Side-chain variation in a minibinder against a NIPSNAP domain-containing protein

The starting design was a three-helix minibinder of 87 residues, modelled with its third helix lying across helices and strands of a NIPSNAP domain-containing protein from Mucilaginibacter. All structures and binding outcomes described here were computed predictions, and none was measured experimentally.

Target sequence: MEQLRIYTLADKETAAHYFKDHWSKHRVNLPKFGFEVKGVWIGNTPGVANQVVALVSFPDNADVEGMTERYMKSPEFADDTAGFDRNKIIEVETKILRSANLA

Starting design: SKLTAAELEARREFARRLFERAERLSRDREFLRNLERSYRRFLRAVDEAERGGDEDEVRRYQQNFFMLYYFILLAADEDQRRRAAAQ

Predicted starting complex, target first:
Amino acid sequence: MEQLRIYTLADKETAAHYFKDHWSKHRVNLPKFGFEVKGVWIGNTPGVANQVVALVSFPDNADVEGMTERYMKSPEFADDTAGFDRNKIIEVETKILRSANLA
Amino acid sequence: SKLTAAELEARREFARRLFERAERLSRDREFLRNLERSYRRFLRAVDEAERGGDEDEVRRYQQNFFMLYYFILLAADEDQRRRAAAQ
Repeated sequence: MEQLRIYTLADKETAAHYFKDHWSKHRVNLPKFGFEVKGVWIGNTPGVANQVVALVSFPDNADVEGMTERYMKSPEFADDTAGFDRNKIIEVETKILRSANLA
Repeated sequence: SKLTAAELEARREFARRLFERAERLSRDREFLRNLERSYRRFLRAVDEAERGGDEDEVRRYQQNFFMLYYFILLAADEDQRRRAAAQ
């Protein structure tokens, strides 16, 4: 199973900071909580330059809500987000995805 | 993973408790406004699921609200630790 995460930040400068400085740390710590980071992107046009997109994967029977809660309550998450103004996160959108069965 | 009426009500009650806690802990009015918008999208998804709507939207909007909530919770906890250390 895979989860697409779309983070909307207050402005493009905040999004660039979050993308560059914080997702490198998330990539190290998310696997400790059962998430594999498949990729991270930032919006490349003016309409989406304030958005960071991540794709994570996990086992099909995973307790994604519980895994997320354990991570976000952990010292690792606090360290991963240290120095970032968390109040600049406007919205988090998630979607559970299935890959196409392409031969 | 069909959600029963009881499970939908439990999810509604849990989200309400989290949102009320965020209102007590946060001083950031813009963040609380954003969190309230996410909370109300979740409540609408629950209402639609009760009327035969898409139950996956309940899980999706709950996760969205949940992730946003924890940013506010950690900020408030950090402020309390800083105050304690200054004493």

In the middle of helix 3, binder M67, L68, Y70, F71 and L74 covered a largely hydrophobic surface that included target Y7, M72, F77, I89 and V92. Earlier in that helix, binder R60 lay against target T94 and K95, while Q63 and N64 formed hydrogen bonds to target T68 and T94, respectively. From the loop and helix 2, binder D28 hydrogen-bonded to target N87 and N34 rested on target I90. Salt bridges joined binder R11, R41 and E78 to target E65, E91 and R86, respectively.

Trial 1 combined F31A in helix 2 with E55H in helix 3, and gave a far better predicted binder than the starting design. F31 had only grazed target N87 and I89, whereas alanine sat against N87. Position 55 made no consistent target contact in either form. Elsewhere, binder R60 gained a salt bridge with target E93, and binder L74 gained contact with target A78 and R86. Removing the bulky ring may have let the helices settle more closely, although the two mutations were never separated. Both were carried forward.

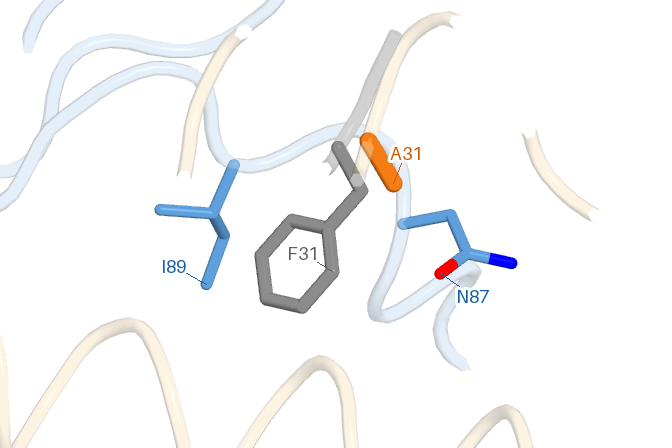
F31A is shown beside target N87 and I89, with the old side chain in gray, the new one in orange and target residues in blue. Each close-up shows one of several predicted models, with close polar atoms joined by dashes; a bond that most other predictions lack is treated as absent in the text.

Trial 2 introduced R11H and M67A, and the modelled interaction became much weaker than in the best design so far. In helix 1, histidine lost the salt bridge to target E65. In helix 3, alanine reached none of the target residues that methionine had touched: R5, Y7, T68, M72 and V92. Binder Q63 also lost its hydrogen bond to target T68, and binder F71 its contact with target M72. Either mutation could have contributed, and neither was kept.

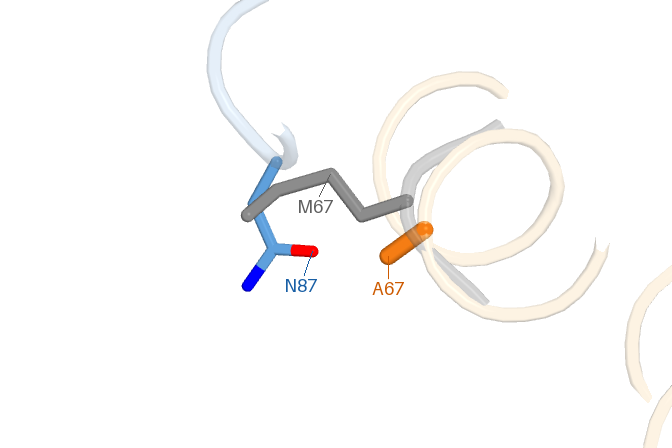
M67A is shown with target N87, with the old binder laid onto the new pose.

In trial 3, F14E in helix 1 produced a far poorer predicted binder and was set aside. The phenylalanine had made no consistent contact with the target, yet the glutamate variant could not be placed reliably against it. The contacts did not explain this result.

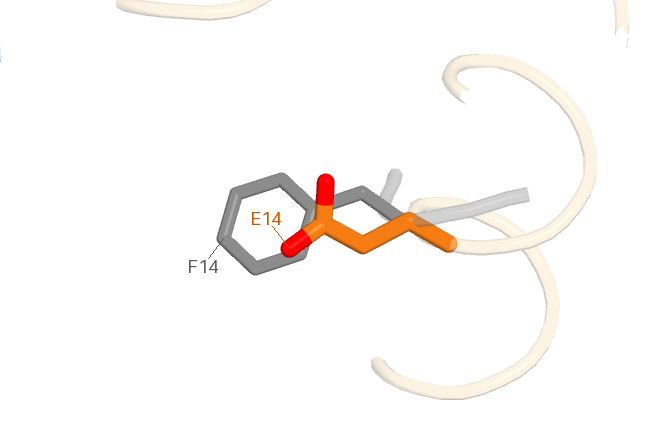
F14E is shown with no target residue close enough to be drawn.

Trial 4 made F66V in helix 3, which weakened the modelled interaction. Phenylalanine had rested against target E69, and the shorter valine no longer reached it. Binder L68 gained contact with target V92, but binder R60 came close to the similarly charged target K95. The lost contact and this repulsion may have outweighed the new packing, and the mutation was dropped.

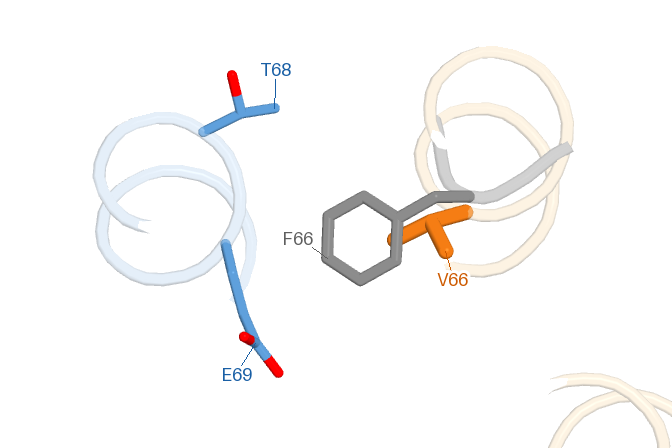
F66V is shown near target T68 and E69.

Trial 5, R59K in helix 3, left predicted binding about the same. Lysine preserved the positive charge and, like arginine, only brushed target E65. The salt bridge between binder R60 and target E93 disappeared at little apparent cost. The best design so far retained R59.

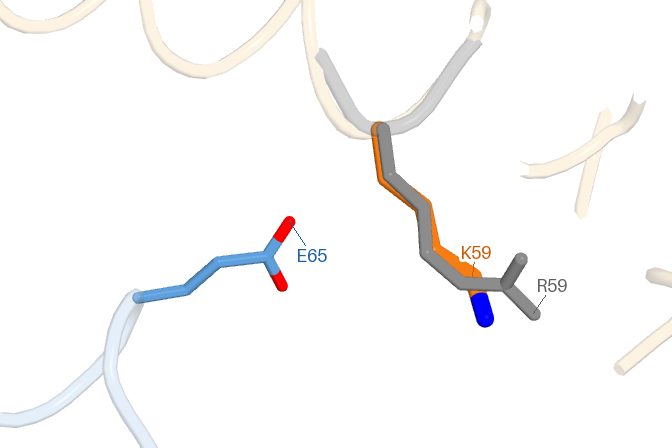
R59K is shown beside target E65.

With Y70R in trial 6, the modelled interaction became much weaker. This helix 3 tyrosine had lain against target M72 and K73, and the arginine variant had no dependable placement. A flat aromatic ring probably suited the methionine and the hydrocarbon part of the lysine, whereas arginine would have brought a positive charge next to K73. Tyrosine was retained.

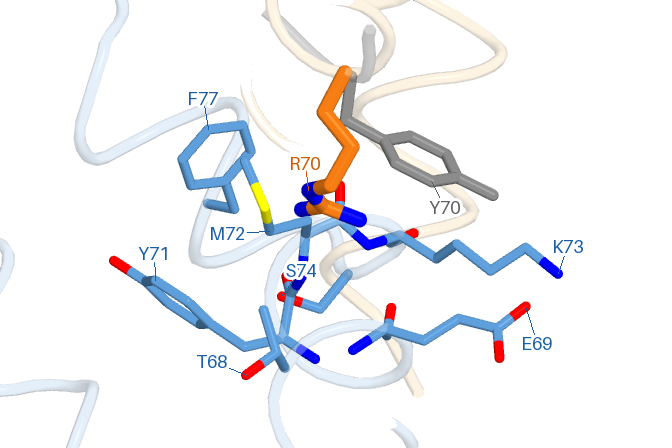
Y70R is laid onto the earlier design's pose, among target residues including E69, M72, K73 and F77.

Trial 7 paired R41V in helix 2 with F66N in helix 3, and the result was a far poorer predicted binder. R41 had formed a salt bridge with target E91, and F66 had touched target E69. The variant's position on the target was uncertain, but valine could not have kept the charge pair, and asparagine offered less packing surface and generally favors helices less. Their separate effects were unresolved, and both were discarded.

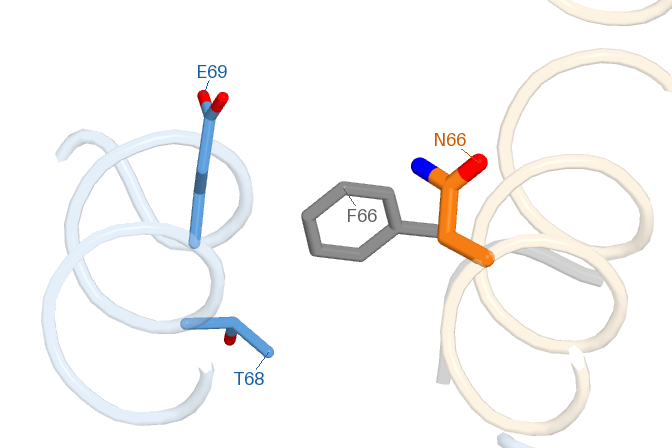
F66N is laid onto the earlier design's pose near target T68 and E69.

In trial 8, R59N greatly weakened the modelled interaction and was not kept. Arginine had made only marginal contact with target E65, yet with asparagine no reliable complex emerged. Since lysine had been tolerated, a long, positively charged side chain near this glutamate may have mattered more than the light contact suggested.

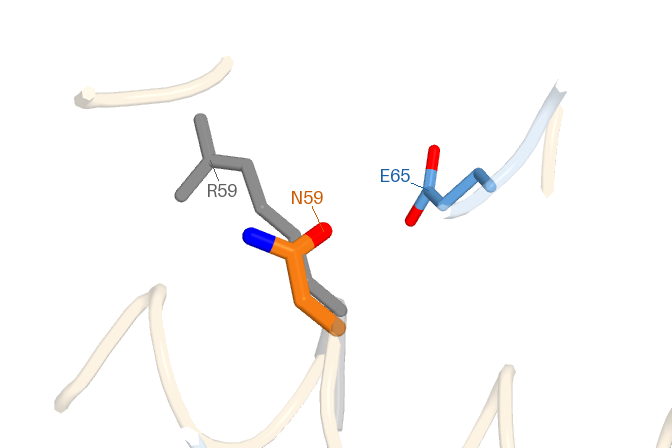
R59N is laid onto the earlier design's pose beside target E65.

Trial 9 tested N34T in helix 2 and yielded a much poorer predicted binder. Asparagine had rested on target I90, while the threonine variant lacked a well-defined binding position. Threonine branches close to the backbone, which may have disturbed the helix or its fit against the target strand. N34 stayed in place.

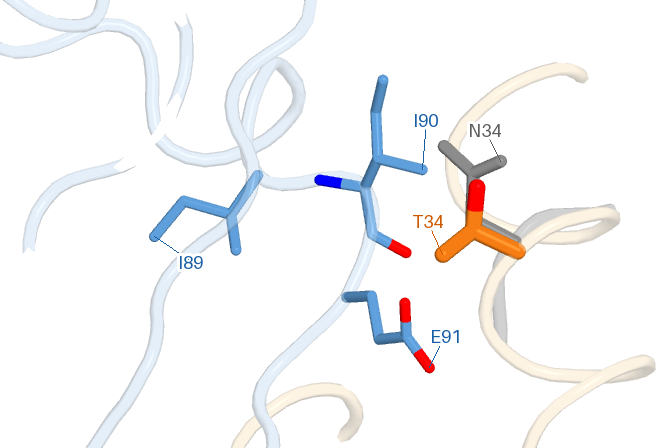
N34T is laid onto the earlier design's pose alongside target I89, I90 and E91.

Trial 10 introduced F66K, and the modelled interaction became stronger. Where phenylalanine had simply leaned on target E69, lysine formed a salt bridge with it. Set beside the shorter, uncharged valine and asparagine tried earlier, this suggested that the position benefited from both reach and a complementary charge. F66K joined F31A and E55H in the best design so far.

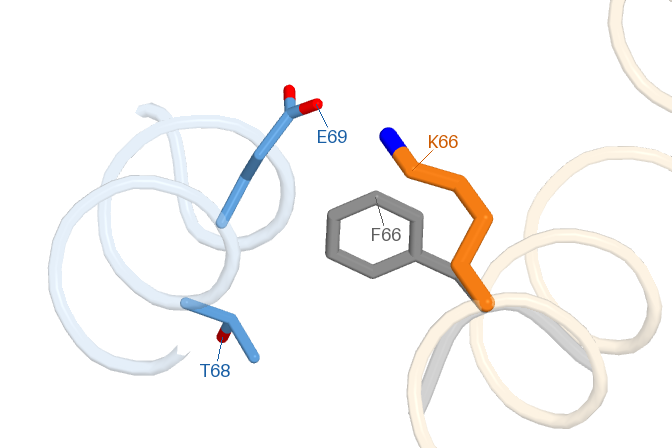
F66K is shown near target T68 and E69.

In trial 11, the loop mutation D28L made no appreciable difference to predicted binding and was not adopted. Aspartate had both touched target N87 and hydrogen-bonded to it, and leucine kept only the packing. The hydrogen bond therefore seemed to contribute little, perhaps because water could satisfy the same groups.

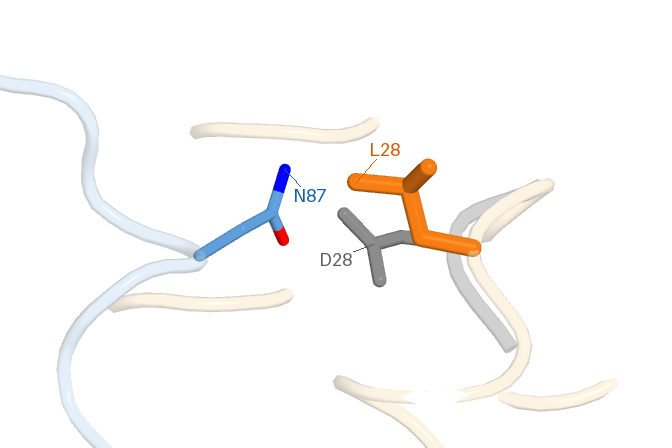
D28L is shown beside target N87.

Trial 12 combined D28S with L74F, and the modelled interaction stayed about as strong as before. Serine gave up the hydrogen bond and only skimmed target N87. In helix 3, phenylalanine met target F77, A78 and R86, just as leucine had. The larger hydrophobic side chain appeared to fit without adding partners, though opposing effects of the two mutations could not be excluded. Neither was carried forward.

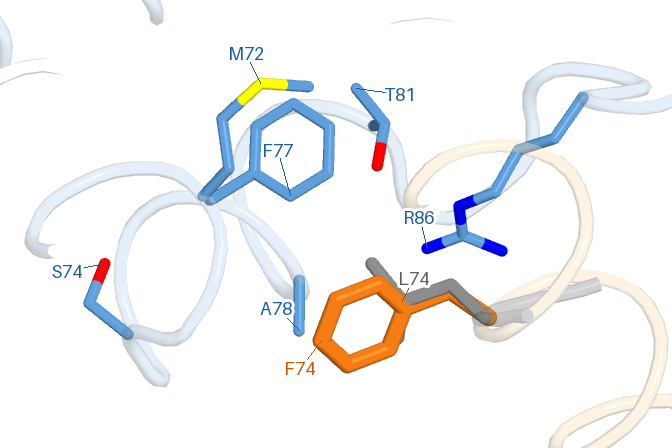
L74F is shown among target residues including F77, A78, T81 and R86.

Trial 13 made A31L and Q63K together, giving a far poorer predicted binder. A31 had sat against target N87, and Q63 had hydrogen-bonded to target T68; the variant could not be positioned with confidence. Leucine may have restored unwanted bulk at position 31, and lysine may have replaced a neutral hydrogen-bonding group with a charge near target R5. The trial could not distinguish these explanations, and both mutations were dropped.

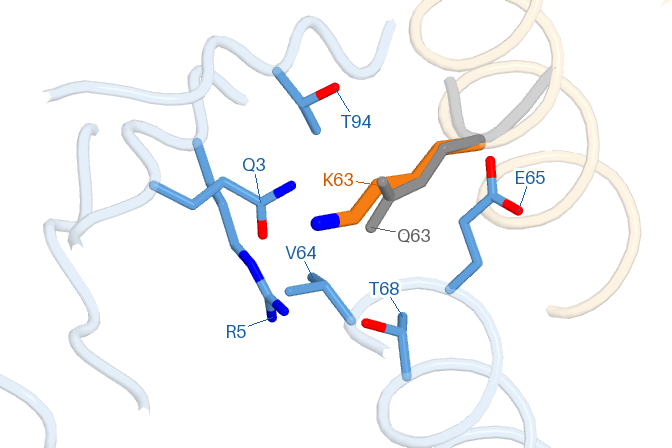
Q63K is laid onto the earlier design's pose, with target residues including Q3, R5, T68 and T94.

In trial 14, Y70T and A75L, both in helix 3, made the modelled interaction far weaker. In the best design so far, Y70 hydrogen-bonded to target E69 and lay against E69, M72 and K73, while A75 scarcely reached target R86 and N87. No trustworthy arrangement was found for the variant, which was discarded. Loss of the ring would fit the result for Y70R, but crowding by the new leucine was also possible.

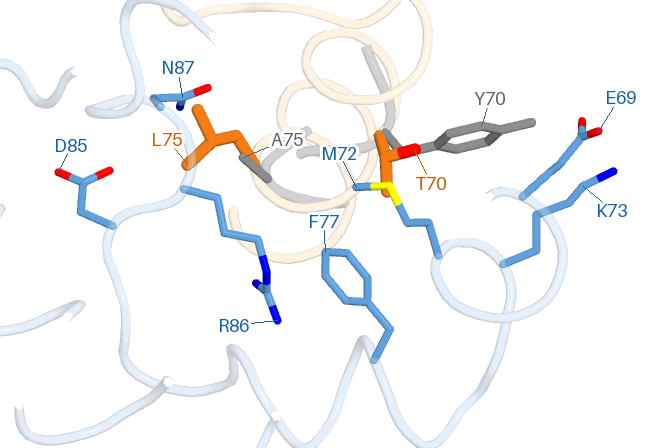
Y70T and A75L are laid onto the earlier design's pose, with target residues including E69, M72, K73, R86 and N87.

Trial 15, D28R, gave a predicted binder about as good as the best design so far. Arginine stayed in contact with target N87 but lacked the aspartate's hydrogen bond. Acidic, hydrophobic, small polar and basic side chains had now all been tolerated, which implied that this loop position placed few demands on chemistry. D28 was retained.

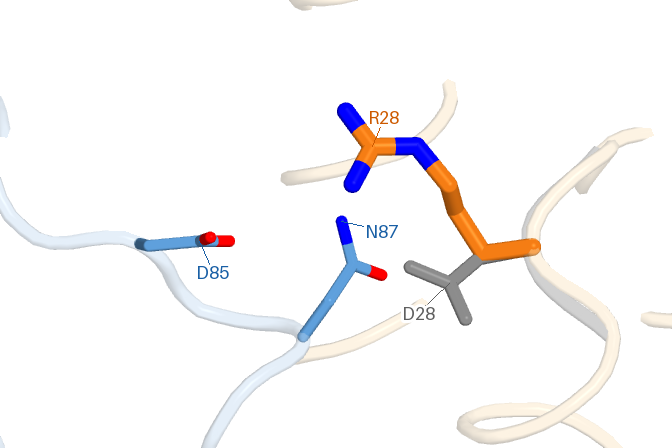
D28R is shown near target D85 and N87.

Trial 16 introduced L68E and F71R into helix 3, and the modelled interaction weakened sharply. L68 had covered target I89 and I90, and F71 had nestled among target Y7, M72, F77, R86 and I89. With both replaced, the binding position became uncertain. Burying charges on this mostly nonpolar surface was probably costly, and arginine may also have been repelled by target R86. The loss could not be assigned to either mutation alone, and neither was kept.

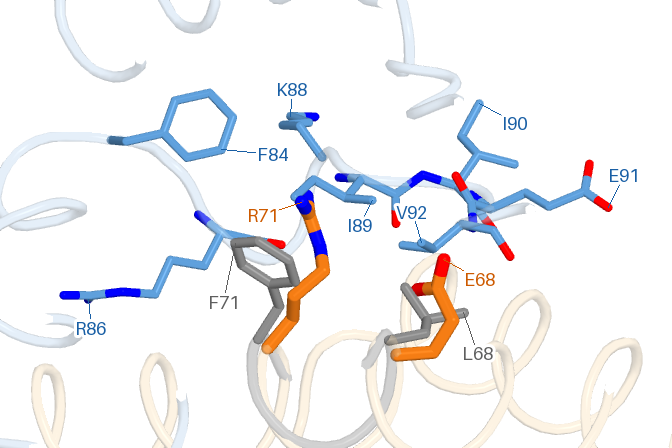
F71R and L68E are laid onto the earlier design's pose, with target residues including R86, I89, I90 and V92.

In trial 17, N64M in helix 3 gave a much poorer predicted binder and was rejected. Asparagine had lain along target V92 and E93 and hydrogen-bonded to both the backbone and the side chain of target T94. The methionine variant had no reliable placement. Lacking an amide, it probably left those polar groups on the target strand without a suitable partner.

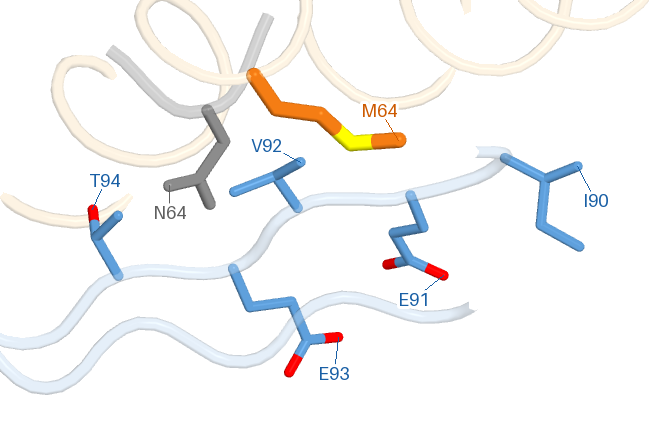
N64M is shown alongside target residues I90 to T94.

Trial 18 applied F14E to the best design so far, and the modelled interaction became stronger. Phenylalanine had grazed target E69, and the glutamate lay close to that same negative charge, so the direct contacts did not explain the gain. The background differed from that of trial 3 only by F66K. One possible reading is that binder K66 offset the new charge, or was steadied by it in its bridge to target E69. The mutation was kept.

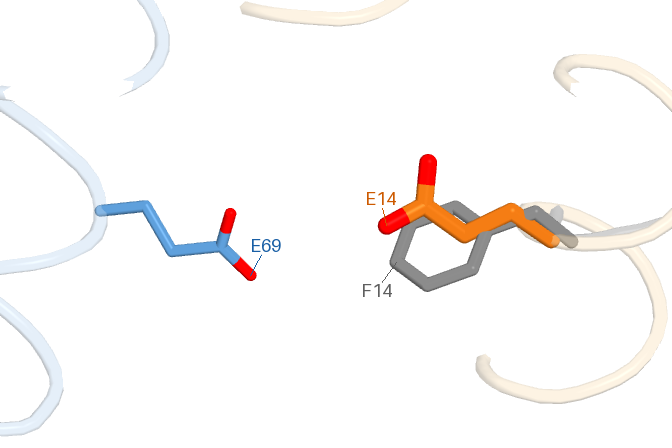
F14E is shown beside target E69.

The best design overall thus carried F14E, F31A, E55H and F66K. It was a far better predicted binder than the starting design, and its interface was modelled with confidence.

Final design: SKLTAAELEARREEARRLFERAERLSRDREALRNLERSYRRFLRAVDEAERGGDHDEVRRYQQNFKMLYYFILLAADEDQRRRAAAQ

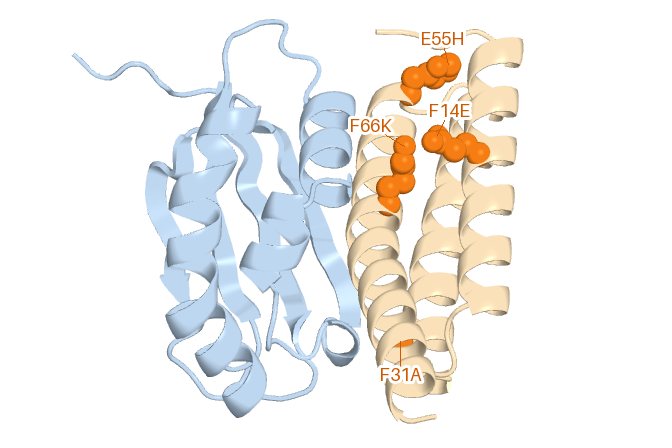
The whole final complex is shown with the target in pale blue, the binder in pale orange and the side chains that differ from the start as orange spheres.

Taken together, the predictions favored a binder whose third helix presented large, uncharged side chains to the target surface around Y7, M72, F77, I89 and V92. Binder M67, L68, Y70 and F71 filled this role, although only position 70 was tested alone, and position 74 appeared to accept leucine or phenylalanine. Beside this patch, the models favored asparagine at binder position 64 for hydrogen bonding to target T94 and, less certainly, glutamine at 63 facing target Q3 and T68.

Around that core, the predictions favored long, basic side chains opposite the target's glutamates: lysine at binder position 66 for E69, and arginine or lysine at 59 for E65. Binder R11 and R41 fitted the same pattern, on the evidence of paired mutations. Helix 2 fared best with asparagine at 34 and a small residue at 31, though the latter was never changed alone, while loop position 28 was permissive. Glutamate at binder position 14 was favored only alongside K66. The changes to avoid, according to the predictions, were shrinking or charging the hydrophobic core, removing the amide that faced target T94, and taking positive charge away from the target's acidic rim.